The target was a rosid ATPase F1/V1/A1 complex alpha/beta subunit N-terminal domain-containing protein.

Target sequence: MKINPTTFVPGVSTLEIENLGRISQIISPVLDVAFPPGKMPNIYNALVVKGRDTVGQQIKVTCEVQQLLGNNRVRAVAMSATDSLMRGMEVIDTGAALSVPVGGATLG

Starting antibody Fv, numbered sequentially along each chain: VH: EVQLVQSGAEVKKPGSSVKVSCKASGYTFTKYDLHWVRQAPGQGLEWIGEIDPLIDFTKYNQKFKDRATLTVDKSTSTAYMELSSLRSEDTAVYYCARGLIIGSDDNGIVWGQGTLVTVSS VL: DIQMTQSPSSVSASVGDRVTITCKASQSILLSLAWYQQKPGKSPKLLIYKGSSLQSGVPSRFSDSGSGTDFTLTISSLQPEDFATYFCQQDATDRWTFGGGTKVEIK

Predicted structure:
């Protein structure tokens, strides 16, 4: 039996409800992201783009959903530079908003 | 100074579990992924898995997926690796290591000091 | 899974010798390779990481070359503190894999 070198564990993993999307368009700092039908993130959900640039360096860019576009797409704003992002890169929907301090006047 | 400081050595019996901690300091904990790697005595390095502390997203080596659990506590900037159903072949030094991303600081891949886990009857 | 084949498994050398260690990946990893030095009882110490602008403070006698699948670490003039085990590591995928190591011993 072959052991796969990298495996996402379905079921009870720490990010059990994984909702994978793909970048469909980039107009910096804005991303349009396509998600599978029935897996659409909510407005204000944190999304994480994970991938590799053309020289193999790891990419991790956090985005926030700002708008639902219809046709299984959302529009999100990146929280860091988008220069290394490309169409087709995988986007993880965290299922929650970005973390904020608990119990403060800073809650909006 | 970027540091990863691990918990002390453990002696365990077969069938039990171990939980190794890795406390990070000197950088933004959620910016970088953390990896766990082990090295049996006189052997090479073997990757166990990684965790993204921002989103609690984990990936595991298939060999360990049924027995290893990676977690973080963001409030203490501490990562944990738990390995269950221990066997004698799990005797090794266990390391945490901070991976690199675009925009990383100048410290490169930073390793913890290692935690010896000995599994014997 | 990307296999990293490292050779030789050991080398006996004298101070002042040139030592060359090779690492071959089973598929292209572009520039995503790290070289480590490990002394007994210590964690791996990063020497060189390709594909990064990071400067590690590595002595100038250490250098690397290669891209894609074939990589080389060279110690141009071996010093007493260089007797150790050396590992390559790929970081091209979300899974790290390591070479089997090369032990550099006193002749």
């Amino acid at each position: 039996m072959k052991i796969n070198p990298t495996t996402f564990v379905p079921g009870v993993s720490t990010l059990e409800i994984e909702n994978l999307g793909r970048i469909s368009q980039i107009i910096s700092p804005v991303l349009d992201v396509a998600f599978p039908p029935g897996k659409m993130p909510n407005i204000y959900n944190a999304l994480v783009v994970k991938g590799r640039d053309t020289v193999g360096q790891q990419i991790k860019v956090t985005c926030e959903v700002q708008q639902l576009l219809g046709n299984n797409r959302v529009r999100a704003v990146a929280m860091s530079a988008t220069d290394s992002l490309m169409r087709g890169m995988e986007v993880i929907d965290t299922g929650a908003a970005l973390s904020v301090p608990v119990g403060g006047a800073t809650l909006g | 100074e970027v540091q990863l400081v691990q918990s002390g050595a453990e002696v365990k019996k077969p069938g039990s579990s171990v939980k190794v901690s890795c406390k990070a300091s000197g950088y933004t904990f959620t910016k970088y992924d953390l990896h766990w790697v082990r090295q049996a005595p006189g052997q090479g390095l073997e990757w166990i898995g990684e965790i993204d502390p921002l989103i609690d997203f984990t990936k595991y080596n298939q060999k360990f997926k049924d027995r290893a659990t990676l977690t973080v506590d963001k409030s203490t900037s501490t990562a944990y690796m738990e390995l269950s159903s221990l066997r004698s072949e799990d005797t090794a030094v266990y390391y945490c290591a901070r991976g690199l991303i675009i925009g990383s600081d100048d410290n490169g891949i930073v390793w913890g000091q290692g935690t010896l886990v000995t599994v014997s009857s | 899974d990307i296999q990293m084949t490292q050779s030789p498994s050991s080398v006996s050398a004298s101070v002042g010798d040139r030592v060359t260690i090779t690492c071959k990946a089973s598929q292209s990893i572009l520039l995503s390779l790290a070289w480590y030095q490990q002394k007994p009882g210590k964690s791996p110490k990063l020497l060189i990481y390709k594909g990064s602008s990071l400067q590690s403070g590595v002595p100038s006698r250490f250098s690397d070359s290669g891209s894609g699948t074939d990589f080389t670490l060279t110690i141009s003039s071996l010093q007493p503190e260089d007797f150790a085990t050396y590992f390559c590591q790929q970081d091209a995928t979300d899974r790290w894999t390591f070479g089997g190591g090369t032990k550099v011993e006193i002749k």

All structures and outcomes below were computed, and none was confirmed by experiment.

## Candidate 1: light S32A

Light Ser32, in CDR-L1, formed a hydrogen bond to the backbone of target Gly56. With S32A, predicted affinity increased over the starting design, and the change was carried forward. The pose shifted, and the alanine packed against the same glycine. A small nonpolar group probably suited this close approach better than a hydroxyl.

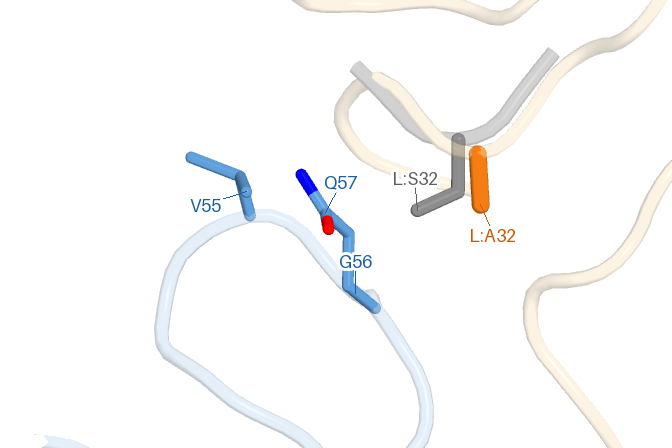
Light S32A is shown with target Val55, Gly56 and Gln57, with the old side chain gray, the new one orange and the target residues blue. Only one of the repeated predictions is pictured each time, with dashes for its possible hydrogen bonds; the text follows the consensus of the predictions, so the two can differ.

## Candidate 2: heavy D52Q

D52Q replaced a CDR-H2 aspartate that formed salt bridges with target Lys50 and Lys60. Computed binding went down sharply relative to the best design so far. No reliable pose emerged, plausibly because a neutral amide could not balance the two positive charges.

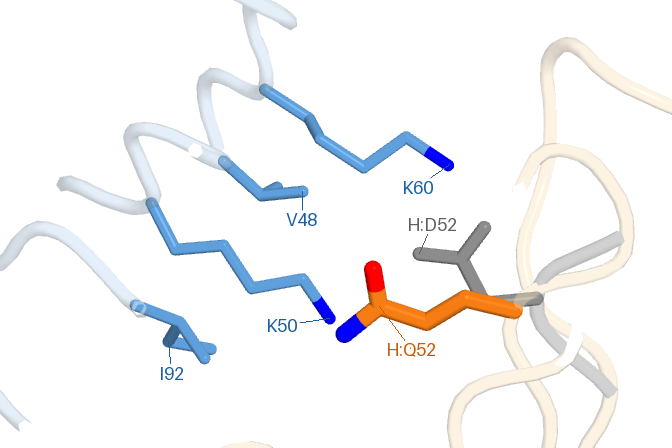
Heavy D52Q is shown with target Val48, Lys50, Lys60 and Ile92.

## Candidate 3: light D94T

In CDR-L3, light Asp94 made a salt bridge with target Arg52. D94T left predicted affinity about the same and was not kept. The threonine only grazed the arginine, but in the shifted pose heavy Asp52, Ile55 and Phe57 gained packing against target Lys50, Val48 and Ile92, respectively, while heavy Leu54 left target Val48. The gains may have offset the losses.

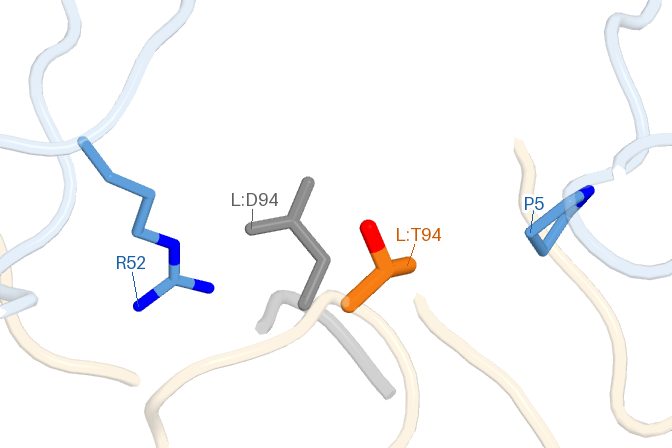
Light D94T is shown with target Pro5 and Arg52, the old binder laid onto the new pose.

## Candidate 4: light D91I

Light Asp91, also in CDR-L3, held target Arg52 through a salt bridge and a backbone hydrogen bond. D91I was predicted to diminish binding greatly. The complex could not be modelled with confidence, so contacts offered no explanation. One possibility was that isoleucine, which branches next to the backbone, fitted the loop poorly.

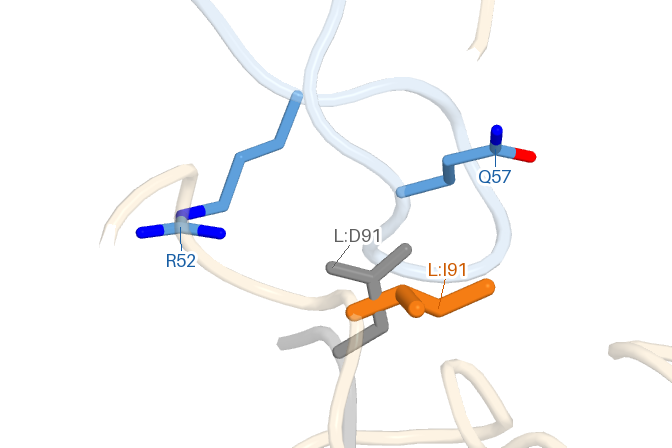
Light D91I is shown with target Arg52 and Gln57.

## Candidate 5: heavy P53Q

P53Q altered a CDR-H2 proline that made only marginal contact with target Lys60. Predicted affinity decreased steeply, and the antibody's placement became uncertain. The rigid proline may have shaped the loop so that neighbouring heavy Asp52 could reach the target lysines.

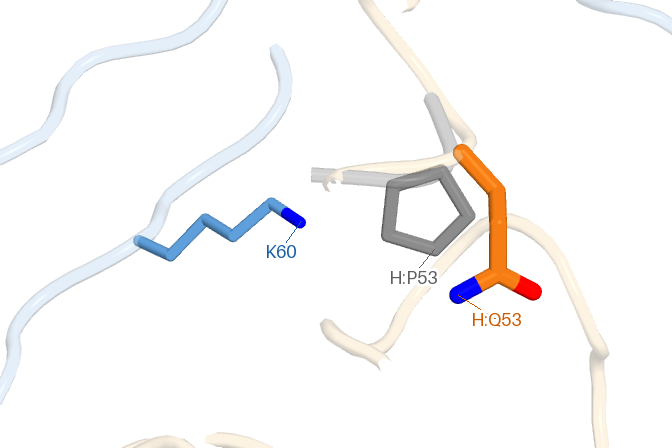
Heavy P53Q is shown with target Lys60.

## Candidate 6: light K50I

Light Lys50, in CDR-L2, lightly brushed target Val55 and Gln57. Computed binding went down with K50I, and no dependable pose was obtained. The faint original contacts did not account for the loss.

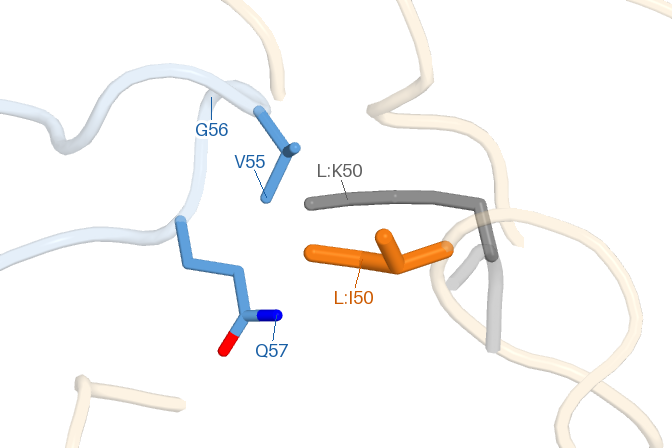
Light K50I is shown with target Val55, Gly56 and Gln57, the variant laid onto the earlier design's pose.

## Candidate 7: heavy K31H

K31H exchanged a CDR-H1 lysine that lay just within reach of target Lys60. Predicted affinity was essentially unchanged, and the lysine was retained. The histidine made equally slight contact, suggesting that neither side chain contributed much.

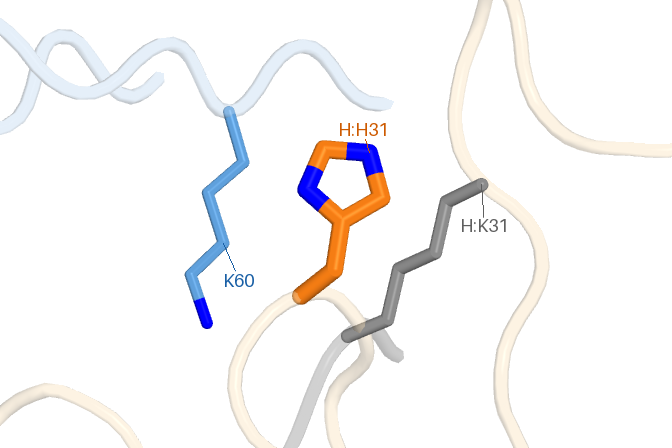
Heavy K31H is shown with target Lys60.

## Candidate 8: light D94E

D94E lengthened the acidic CDR-L3 side chain that paired with target Arg52. Predicted affinity decreased. The pose moved, the glutamate scarcely met the arginine, and light Ala92 lost its backbone hydrogen bond to that residue. Since threonine had been tolerated, disturbance of the loop by the longer side chain was a likelier cause than the missing salt bridge alone.

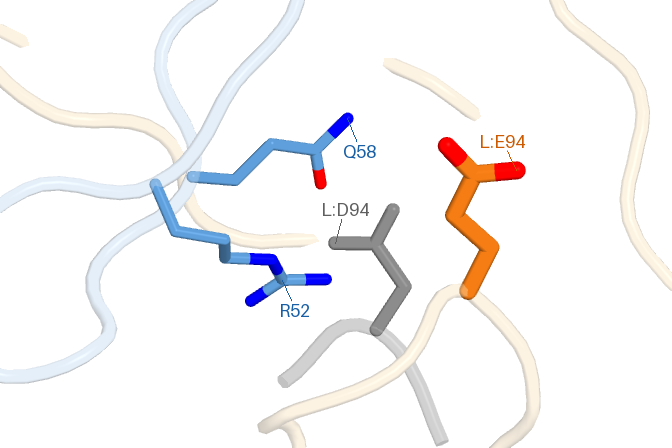
Light D94E is shown with target Arg52 and Gln58.

## Candidate 9: heavy L54D

In the best design so far, heavy Leu54 of CDR-H2 rested against target Val48 and Thr94. L54D was predicted to boost binding and was carried forward alongside light S32A.

The aspartate formed a salt bridge with target Lys60, and a shift in pose brought heavy Ile55 onto target Val48 and heavy Phe57 onto target Ile92. Heavy Thr30 and Asp33 lost their bonds to target Lys60, and heavy Ile102 came away from target Asp53. The new charge pair and nonpolar packing apparently outweighed these losses.

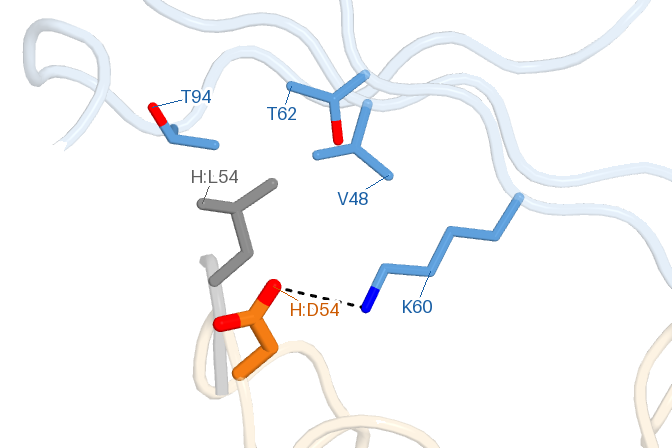
Heavy L54D is shown with target Val48, Lys60, Thr62 and Thr94.

## Candidate 10: heavy D52I

D52I put a hydrophobic residue in place of the aspartate bridging target Lys50 and Lys60. A large decrease in predicted affinity followed, with no trustworthy pose. Like glutamine, isoleucine offered the lysines no countercharge, which probably explained both results.

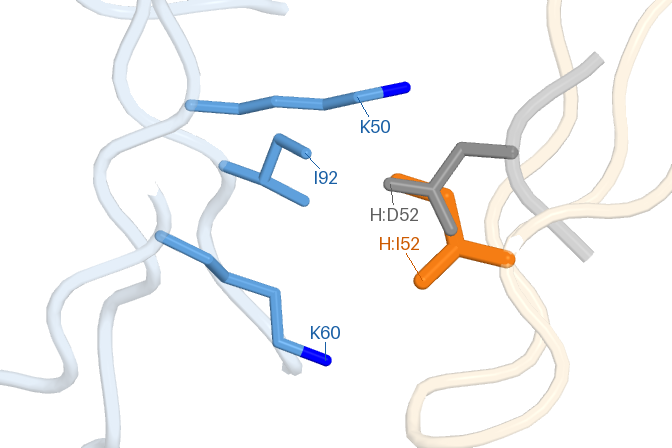
Heavy D52I is shown with target Lys50, Lys60 and Ile92.

## Candidate 11: heavy I101T

Heavy Ile101, in CDR-H3, lay against the target strand at Gln58, Ile59 and Lys60. Computed binding held roughly steady with I101T, which was not adopted. The pose shifted and the threonine kept only a glancing contact with target Gln58, so the isoleucine's packing appeared dispensable.

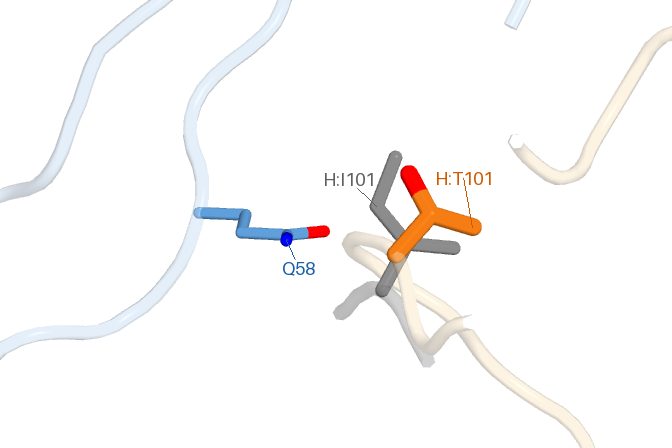
Heavy I101T is shown with target Gln58, the old binder laid onto the new pose.

## Candidate 12: heavy D52K

D52K reversed the charge of the CDR-H2 residue paired with target Lys50 and Lys60. The change was predicted to diminish binding severely, and the antibody could not be placed reliably. Repulsion may have contributed, but all three replacements here pointed to a need for the negative charge.

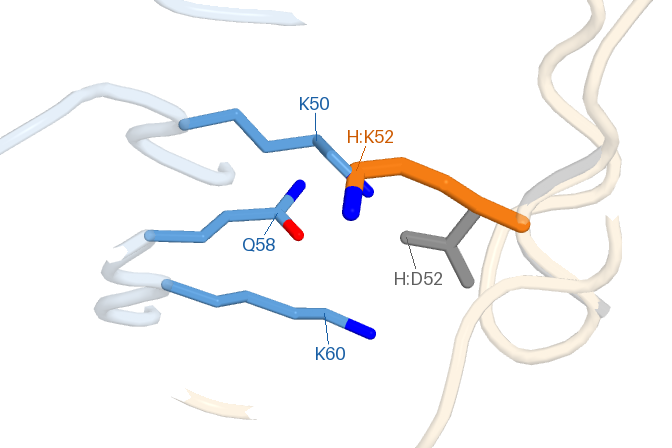
Heavy D52K is shown with target Lys50, Gln58 and Lys60, the variant laid onto the earlier design's pose.

## Candidate 13: light Y49K

Light Tyr49, a framework residue, hardly contacted target Gly56. Y49K made little difference to predicted affinity and was set aside. The lysine found no consistent partner. As the pose shifted, heavy Ile102 gained packing on target Gln58, heavy Ile101 left target Lys60, and light Asp94 lost its salt bridge with target Arg52 and approached the like-charged target Glu90. These rearrangements seemed to have little net cost.

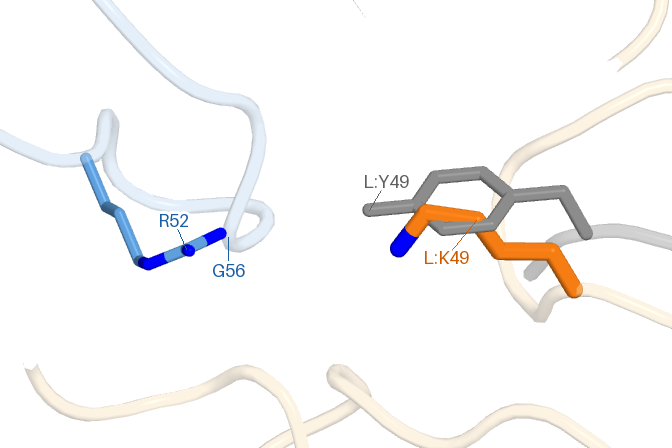
Light Y49K is shown with target Arg52 and Gly56.

## Candidate 14: light D91L

D91L replaced the CDR-L3 aspartate that engaged target Arg52 by a salt bridge and a backbone hydrogen bond. Computed binding went up substantially, and the change was kept.

The leucine itself only skimmed target Arg52 and Gly56. In the new pose, however, heavy Leu100 gained a backbone-to-backbone hydrogen bond with target Gln58, and heavy Asp52 and Ile102 packed against target Lys50 and Asp53, respectively. Heavy Ile101 lost its packing on target Lys60. The benefit was probably indirect, through better seating of CDR-H3 along the target strand. Leucine branches farther from the backbone than isoleucine, which might explain their opposite outcomes, although the isoleucine candidate also lacked heavy L54D.

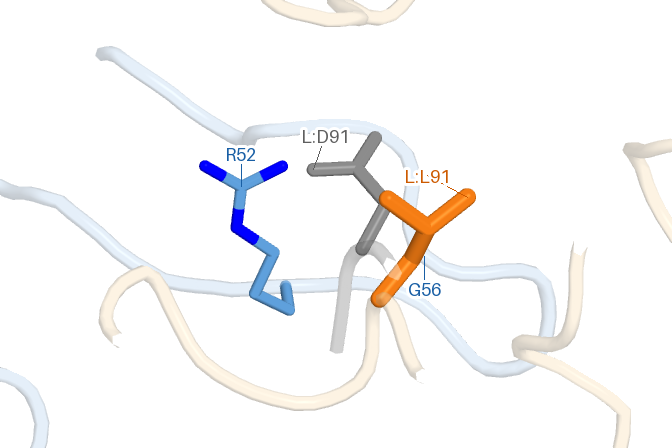
Light D91L is shown with target Arg52 and Gly56.

## Candidate 15: heavy I102A

Heavy Ile102, in CDR-H3, packed against target Asp53, Gln57 and Ile59 and shared a backbone-to-backbone hydrogen bond with target Gln58. Predicted affinity stayed about level with I102A, and the change was not kept. The alanine preserved the hydrogen bond without the packing, and light Lys50 lost its packing on target Val55. The backbone therefore seemed to matter more here than the side chain.

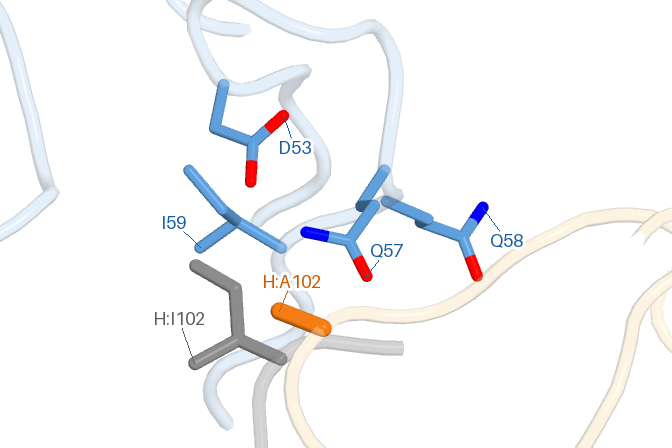
Heavy I102A is shown with target Asp53, Gln57, Gln58 and Ile59.

## Final design and target preferences

Candidate 14 was the best overall, combining light S32A, heavy L54D and light D91L. Its predicted affinity was far above that of the start, and its interface was modelled with confidence.

Final sequence: VH: EVQLVQSGAEVKKPGSSVKVSCKASGYTFTKYDLHWVRQAPGQGLEWIGEIDPDIDFTKYNQKFKDRATLTVDKSTSTAYMELSSLRSEDTAVYYCARGLIIGSDDNGIVWGQGTLVTVSS VL: DIQMTQSPSSVSASVGDRVTITCKASQSILLALAWYQQKPGKSPKLLIYKGSSLQSGVPSRFSDSGSGTDFTLTISSLQPEDFATYFCQQLATDRWTFGGGTKVEIK

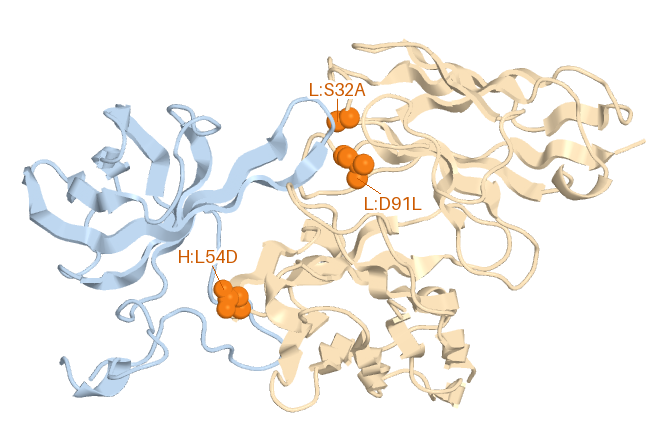
The whole final complex is shown with the target pale blue, the binder pale orange and the side chains that differ from the start as orange spheres.

The predictions favored an acidic patch facing target Lys50 and Lys60. Heavy Asp52 paired with both, supported by heavy Asp33 and Asp54. Beside the patch, nonpolar heavy Ile55 and Phe57 covered target Leu20, Val48, Ile92 and Thr94, although neither position was varied.

Along the target segment from Thr54 to Gln58, the preferred design relied on backbone pairing. Heavy Leu100 and Ile102 bonded to target Gln58, and light Leu31 and Ala32 to target Thr54. A small nonpolar residue was favored at light position 32 and leucine at light position 91, while heavy positions 101 and 102 each tolerated a smaller side chain. Near target Arg52, light position 94 accepted aspartate or threonine.

The predictions argued most strongly against removing the charge of heavy Asp52, replacing heavy Pro53 with glutamine, or placing isoleucine at light position 91. Light K50I and D94E were also disfavored.